# Tuning a nanobody against a DUF2442 protein

The target is a DUF2442 domain-containing protein from Cyanophyceae.

Target sequence: MQYPKLVSVQVLEDYVLLVEFTNQDYRKYDMERLFDVAMFAPLRNVALFRSFRIEPRGHGLVWSEEIDVSEYELWTRGEVPRVEELARTQVGSL

Starting nanobody, numbered sequentially rather than by an antibody scheme: QVQLQESGGGTVQPGGSLKLSCSAAPELIPNLNQVGWFRQAPGQEREFVAGIYWSSGSAYYADSVKGRFTISRDNAMNAVYLQMNSVKAEDTAVYYCAAVAVRYTSTGFKVHLYWGQGTQVTVSS

Predicted starting complex, target first:
């Protein structure tokens, strides 16, 4: 089963991401839920957390060779953003 | 397609009250996740006012309207309301209703944002 690829990611607050996918769809994902997993614990450092990049083919977010999160996780476990968060992504909507 | 219809706009004196309504088309209701109110004054960008989760009724507000405005939901009328109390000149704007709808798919869900046409609120003495 193929999932939509990541197009853009921005930080809403703290460790909360707003993720845009290729099908013009969105998920809100709180990375803090993963920080109790040893692999992700280093991301408590805000500077490191904010250094993420989208994997070149859009298959996830990468912080280092050892720290990444898949589009599967973001798409399937992400939440519905608040109405005001979604409104920010739509320029000139009337 | 799915539509939202605002009503209740008009002129109100400073310190007064006004109640706005947003009616959702019946086909939107099964997928409705949130409804929000936004406003836009001349020469300004559209700004968030208040939002409510359809199923729980949990509400949230912009700091500028906390304590003065109340958002609420009416199951029987398939409507969301914005009760505006203690209105001020800076509340003058076109008020827009917006809805977040969520539709299940085989791999998850899709999120859609819909807008109403707007209703004018004018606070003048």
């Amino acid at each position: 089963m193929q999932y939509p690829k990541l197009v853009s990611v921005q930080v809403l607050e703290d460790y909360v991401l707003l993720v845009e996918f290729t099908n013009q769809d969105y998920r809100k994902y709180d990375m803090e839920r993963l920080f109790d997993v040893a692999m992700f614990a280093p991301l408590r450092n805000v500077a490191l957390f904010r250094s993420f990049r989208i994997e070149p083919r859009g298959h996830g977010l990468v912080w280092s060779e050892e720290i990444d999160v898949s589009e599967y996780e973001l798409w399937t476990r992400g939440e519905v953003p608040r109405v005001e968060e979604l409104a920010r992504t739509q320029v000139g909507s009337l | 397609q799915v539509q939202l219809q605002e009503s209740g706009g008009g002129t109100v004196q400073p310190g007064g009250s006004l109640k706005l309504s947003c009616s959702a088309a019946p086909e939107l209701i099964p997928n409705l996740n949130q409804v929000g109110w936004f406003r836009q004054a001349p020469g300004q960008e559209r700004e968030f006012v208040a939002g409510i989760y359809w199923s729980s009724g949990s509400a949230y507000y912009a700091d500028s309207v906390k304590g003065r405005f109340t958002i609420s939901r009416d199951n029987a009328m398939n409507a969301v309301y914005l009760q505006m109390n203690s209105v001020k000149a800076e509340d003058t704007a076109v008020y827009y209703c917006a809805a977040v709808a969520v539709r299940y798919t085989s791999t998850g869900f899709k999120v859609h944002l819909y807008w109403g046409q707007g209703t004018q609120v004018t606070v003048s003495s």

Every structure and binding effect described here is computed, not measured.

1. The first mutant changes the nanobody's Y to W at position 60 and F to R at position 109. Judged against the starting design, our initial baseline, it brings no change in predicted binding. In CDR2, W60 trades a hydrogen bond to the backbone of target V83 for one to E84. In CDR3, R109 gives up phenylalanine's contacts with target E79 and V80 and puts a positive charge beside target R27, but gains a hydrogen bond to the G78 backbone. Gains and losses may cancel, and neither substitution is kept.

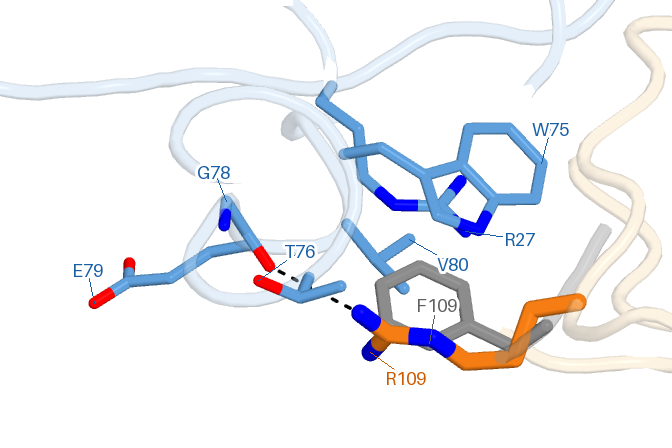
F to R at position 109 near target R27, G78, E79 and V80, with the old side chain gray, the new one orange and target residues blue. Dashes in these pictures mark polar contacts in a single prediction; only those that persist from model to model count as bonds in the text.

2. For N to D at position 33, in CDR1, the model expects binding to hold. Either side chain only grazes target V80, so the added negative charge seems to have little to interact with. The baseline stays as it is.

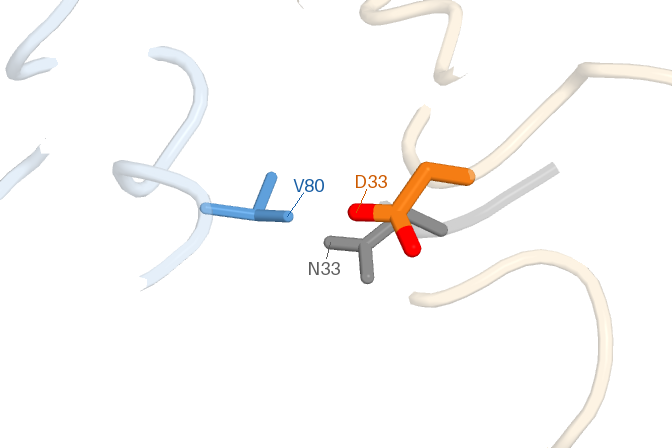
N to D at position 33, beside target V80.

3. Built from the baseline, the mutant with F to L at position 109 and L to R at position 113 is predicted to be a far weaker binder. The model cannot place it reliably, leaving only the old contacts as clues. Nanobody F109 lies against target R27, E79 and V80, and nanobody L113 against target L86, A87 and Q90. Removing a ring from one patch and adding charge to another could both hurt.

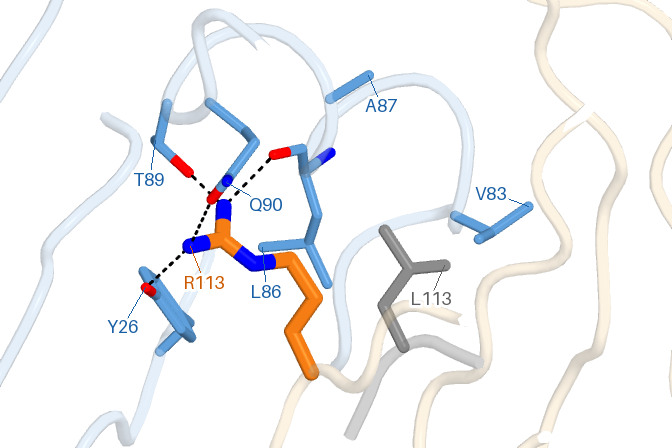
L to R at position 113, with target Y26, L86, A87 and Q90.

4. Compared with the baseline, N to S at position 33, G to L at position 36 and G to S at position 108 together greatly diminish predicted binding. No dependable bound structure emerges. The original residues only brush target V80, V83 and W75, respectively. Either glycine might be needed for its small size or backbone freedom, but the effects cannot be separated.

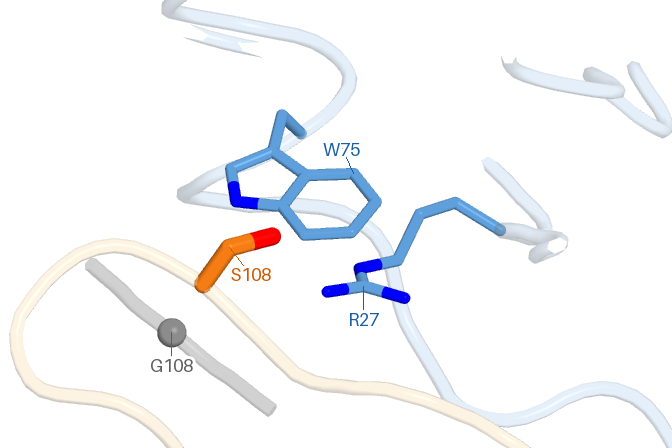
G to S at position 108, overlaid on the baseline pose near target R27 and W75.

5. For A to L at position 98, V to I at position 100 and K to T at position 110, the model expects binding to rise. Within CDR3, L98 reaches target L86, I100 adds target P81 and R82 to its contacts with V83 and L86, and T110 settles against target D25. The nanobody also shifts, bringing its framework F38 onto target L86. Fuller coverage of this hydrophobic patch is a plausible cause, though no single substitution can take the credit. All three join the baseline.

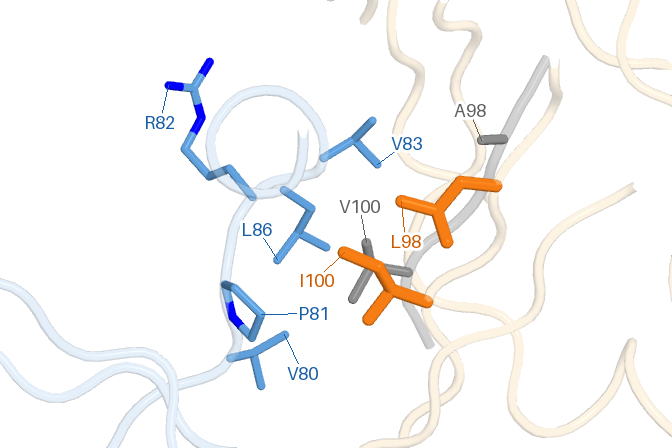
V to I at position 100 and A to L at position 98, with target P81, R82, V83 and L86.

6. Made from the new baseline, the mutant with H to F at position 112 is predicted to be neither stronger nor weaker. This CDR3 histidine rests against target Q24 and hydrogen-bonds to its backbone. Phenylalanine has no polar group to do that and finds no lasting contact. The contacts do not explain why the loss is tolerated, and histidine stays.

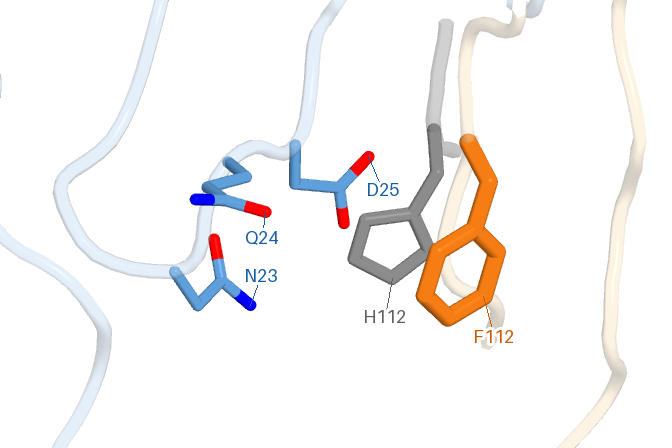
H to F at position 112, near target N23, Q24 and D25.

7. Judged against the baseline, F to Y at position 109 improves predicted binding. The ring keeps its contacts with target R27 and V80, and the backbone keeps its hydrogen bond to R27. Tyrosine's hydroxyl adds a hydrogen bond to the backbone of target G78. That probably explains the gain, since it comes without sacrificing any packing. Y109 is carried forward.

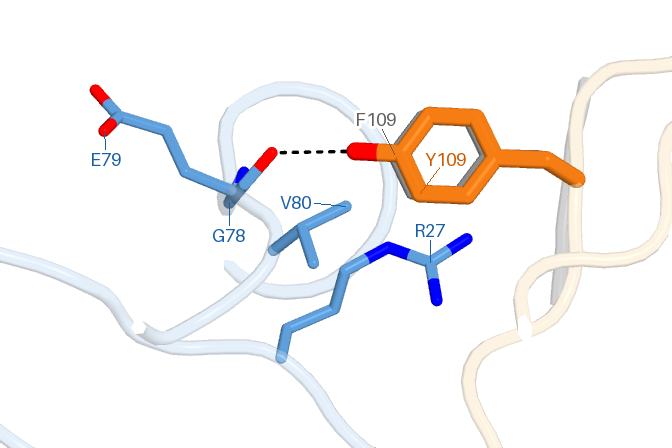
F to Y at position 109, with target R27, G78 and V80.

8. For H to F at position 112, now tried alongside nanobody Y109, the model expects binding to fall. Both side chains only skim target N23 and Q24. Elsewhere, nanobody I100 loses target P81, and nanobody V111 loses its backbone hydrogen bond with target Y26. The cost may be indirect, although that bond also disappears in mutant 6 without a penalty.

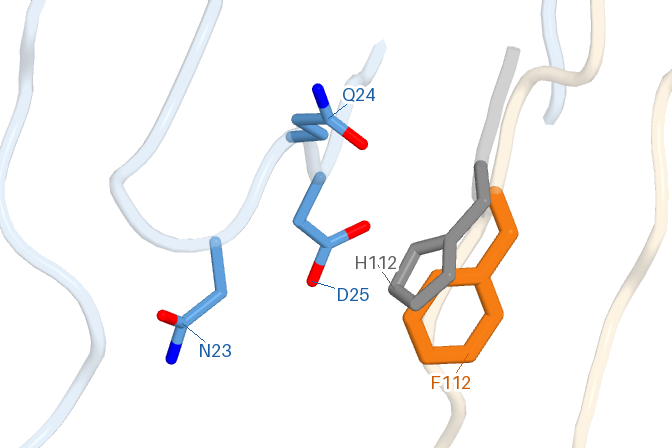
H to F at position 112, beside target N23, Q24 and D25.

9. The mutant with L to G at position 98 is modelled as a weaker binder than the baseline. Leucine sits against target V83 and L86, while glycine, lacking a side chain, hardly reaches V83. Framework contacts rearrange too, with nanobody F38 leaving target L86 and nanobody F48 leaving target V83. Hydrophobic bulk at position 98 appears to help seat this face on the target's helix.

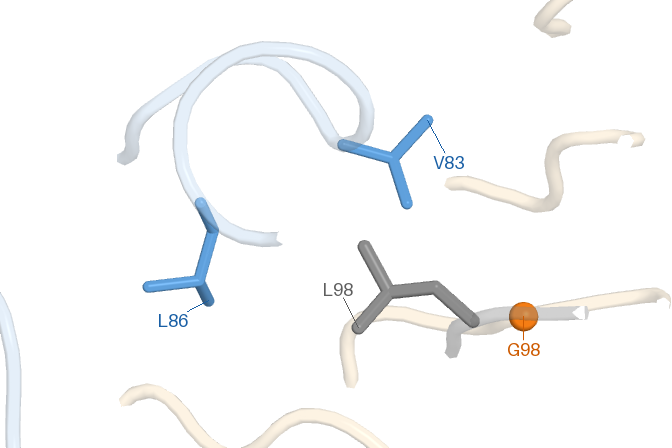
L to G at position 98, with target V83 and L86.

10. Relative to the baseline, S to P at position 106, T to K at position 110 and H to F at position 112 diminish predicted binding. Position 106 has no persistent target contact either way, K110 still meets target D25, and F112 stays at the fringe of target N23 and Q24. Nanobody I100 again loses target P81. The resemblance to mutant 8 suggests that F112 could be enough to account for the decline.

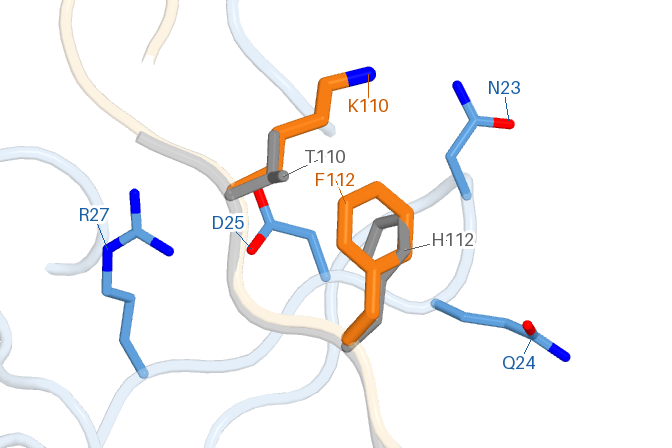
T to K at position 110 and H to F at position 112, near target N23, Q24 and D25.

11. For Y to M at position 60 and A to V at position 101, the model expects binding to rise. Nanobody Y60 touches target R82 and hydrogen-bonds to the V83 backbone, whereas the flexible methionine lies against target E84. Position 101 in CDR3 has no stable contact before or after, though valine might influence the loop's shape. The contacts offer no clear explanation for the gain. Both substitutions enter the baseline.

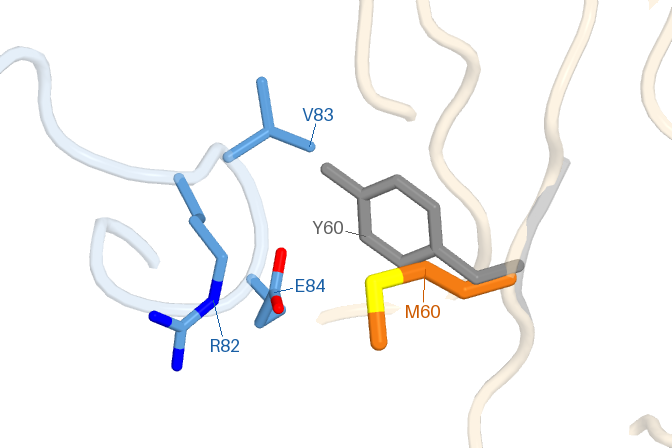
Y to M at position 60, with target R82, V83 and E84.

12. Built from that baseline, the mutant with L to D at position 98 and Y to F at position 109 is predicted to be the weaker binder. D98 loses contact with target L86 and leaves a charge near the hydrophobic V83. F109 keeps the ring contacts but cannot hydrogen-bond to target G78. Both losses probably matter, in line with mutants 7 and 9.

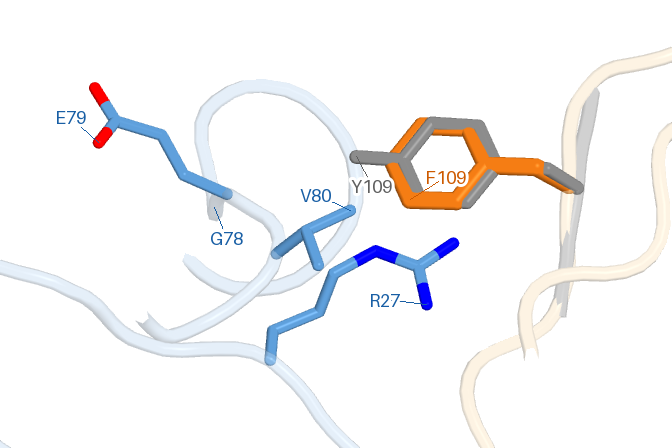
Y to F at position 109, with target R27, G78 and V80.

13. Against the baseline, L to N at position 98, Y to S at position 109 and V to Y at position 111 sharply reduce predicted binding. The model finds no trustworthy arrangement. The first two substitutions put polar groups where leucine meets target L86 and a ring meets target R27 and V80. The third adds bulk where the nanobody's backbone bonds to target D25 and Y26, and might crowd that pairing.

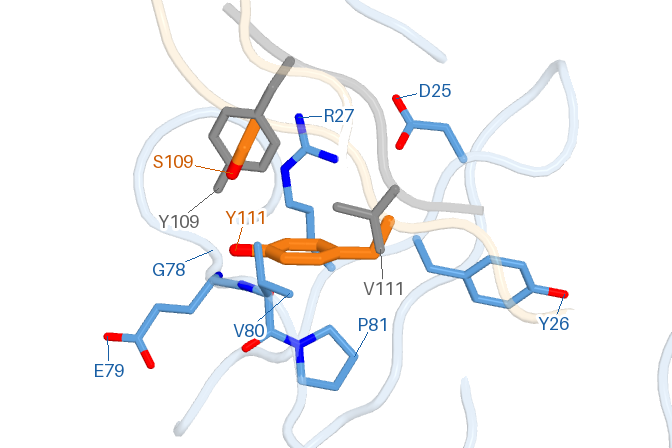
V to Y at position 111 and Y to S at position 109, overlaid on the baseline pose with target D25, Y26, R27 and V80.

14. For G to S at position 36 and V to I at position 102, the model expects binding to fall steeply. How the mutant would sit is uncertain. In the baseline, nanobody G36 lies just within reach of target V83, and nanobody V102 rests on target V80. Both substitutions add little bulk, suggesting that at least one site has little room to spare.

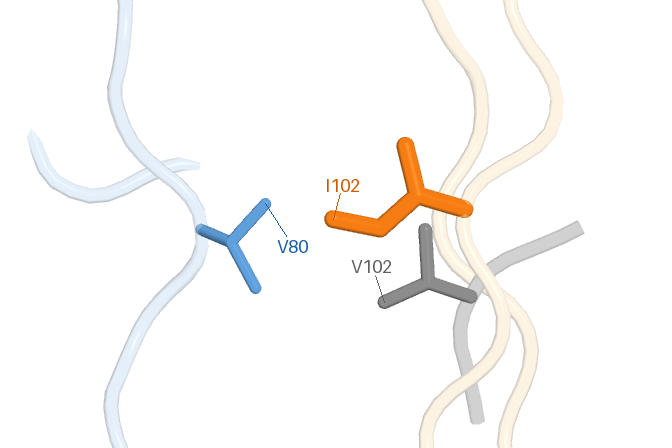
V to I at position 102, beside target V80.

15. The mutant with V to L at position 35 and G to M at position 36 is predicted to bind far more weakly than the baseline. It also lacks a reliable placement. Both original CDR1 residues make only glancing contact with target V83. A long side chain at position 36 could obstruct the approach of the target's helix, which would fit mutants 4 and 14.

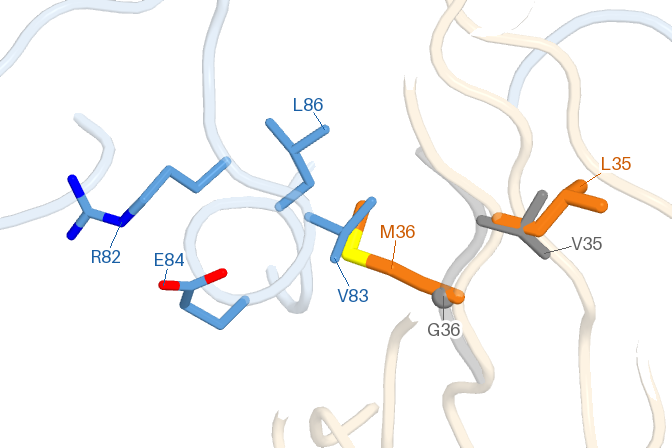
G to M at position 36 and V to L at position 35, overlaid on the baseline pose near target R82, V83, E84 and L86.

16. Judged against the baseline, V to L at position 35 with L to A at position 113 lowers predicted binding. Position 35 remains marginal to target V83. In CDR3, L113 spans target Y26 and L86, but the shorter alanine retains only Y26. Losing this hydrophobic bridge between strand and helix is a likely cost, though L35 may contribute.

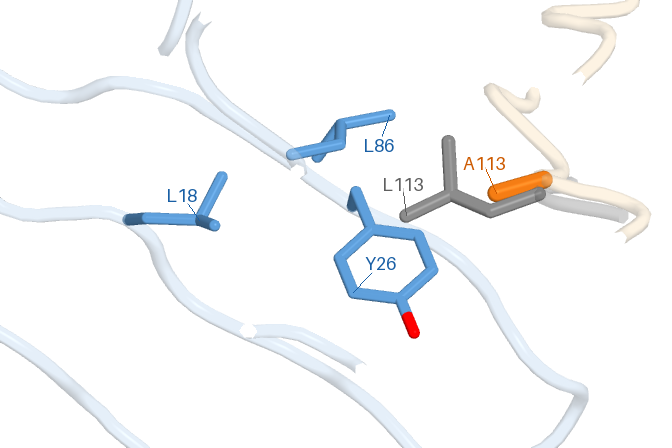
L to A at position 113, with target L18, Y26 and L86.

17. For Y to L at position 109, the model expects binding to fall. The backbone hydrogen bond to target R27 survives, but the side chain loses its contacts with target R27 and V80 and its bond to G78. Hydrophobic character alone apparently cannot replace a flat ring with a polar tip.

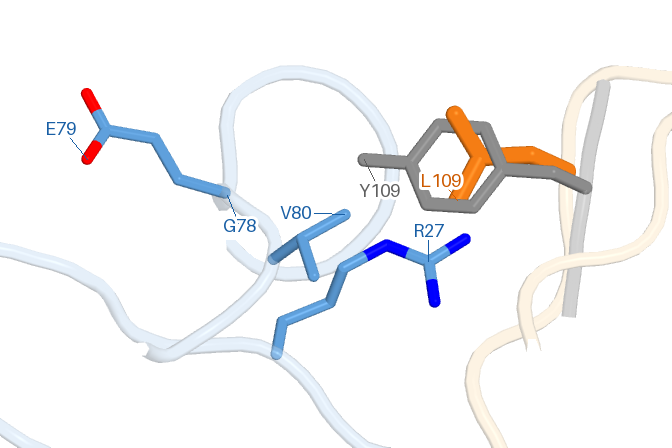
Y to L at position 109, with target R27, G78 and V80.

18. Made from the baseline, the mutant with G to A at position 36 and H to K at position 112 is computed to be the weaker binder. K112 preserves histidine's hydrogen bond to the backbone of target N23 and adds contact with Q24. Nanobody A36 now presses on target V83, while nanobody F38 loses touch with it. The new methyl group may displace a more useful contact, although lysine's effect is not isolated.

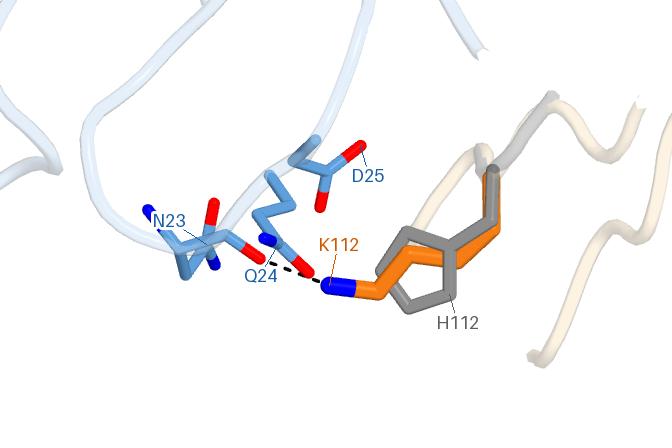
H to K at position 112, near target N23, Q24 and D25.

19. Compared with the baseline, T to I at position 105 and L to I at position 113 improve predicted binding. I105 finds the aromatic side chain of target W75, where threonine had no steady partner. I113 keeps target Y26 and L86, adds V91 and G92, and forms a backbone hydrogen bond with S93. Framework W115 also bonds to the backbone of target V91 and S93. The new hydrophobic contact, the pairing with the target's tail, or both could be responsible. Both substitutions are kept.

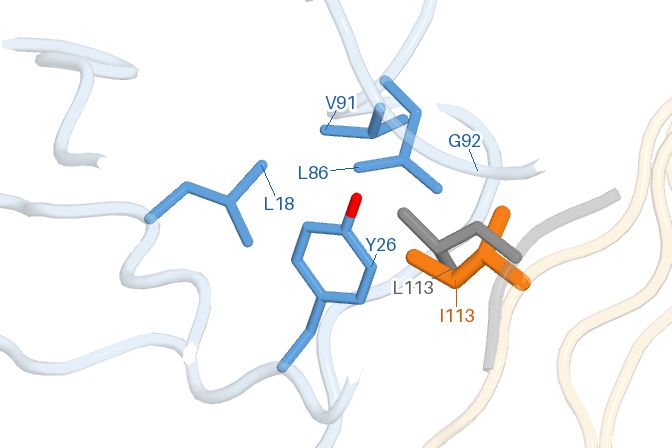
L to I at position 113, with target Y26, L86, V91 and G92.

Mutant 19 is the best design overall, with a confidently modelled interface and far better predicted binding than the start. It carries M60, L98, I100, V101, I105, Y109, T110 and I113.

Final sequence: QVQLQESGGGTVQPGGSLKLSCSAAPELIPNLNQVGWFRQAPGQEREFVAGIYWSSGSAMYADSVKGRFTISRDNAMNAVYLQMNSVKAEDTAVYYCLAIVVRYISTGYTVHIYWGQGTQVTVSS

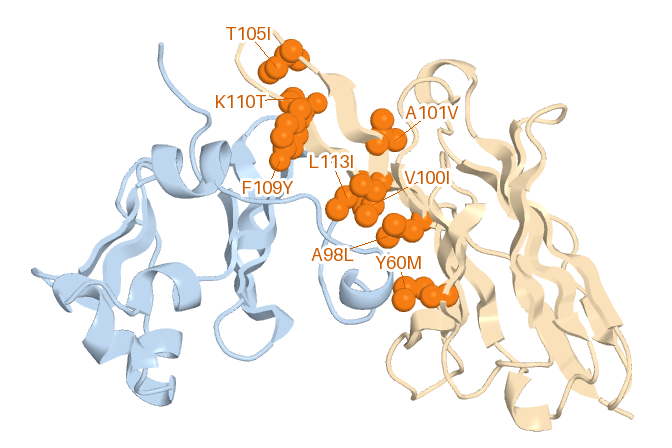
The final complex, with the target pale blue, the nanobody pale orange and side chains that differ from the start as orange spheres.

The predictions favor a binder that covers target V83 and L86 with hydrophobic side chains. Nanobody L98 and I100 do this alongside framework F38 and F48, while a branched hydrophobic residue at position 113 bridges target L86 and Y26. Polar contacts border the patch: nanobody Q34 and R46 bond to the target's backbone, and nanobody E45 forms a salt bridge with target R88.

They also favor backbone pairing, from nanobody positions 109 and 111 to the target's D25 to R27 strand, and from positions 113 and 115 to its tail. Tyrosine at 109 is the best-supported single choice, combining ring packing with a hydrogen bond to target G78. Isoleucine at 105, facing target W75, and methionine at 60, facing target E84, belong to favorable combinations but are untested alone.

The predictions argue against small or polar residues at position 98, leucine at 109, phenylalanine at 112, and alanine or arginine at 113, though some of that evidence comes from combined substitutions. They also favor keeping glycine at position 36. It is never changed alone, but every mutant that replaces it fares worse, suggesting that the binder needs to leave room there for target V83.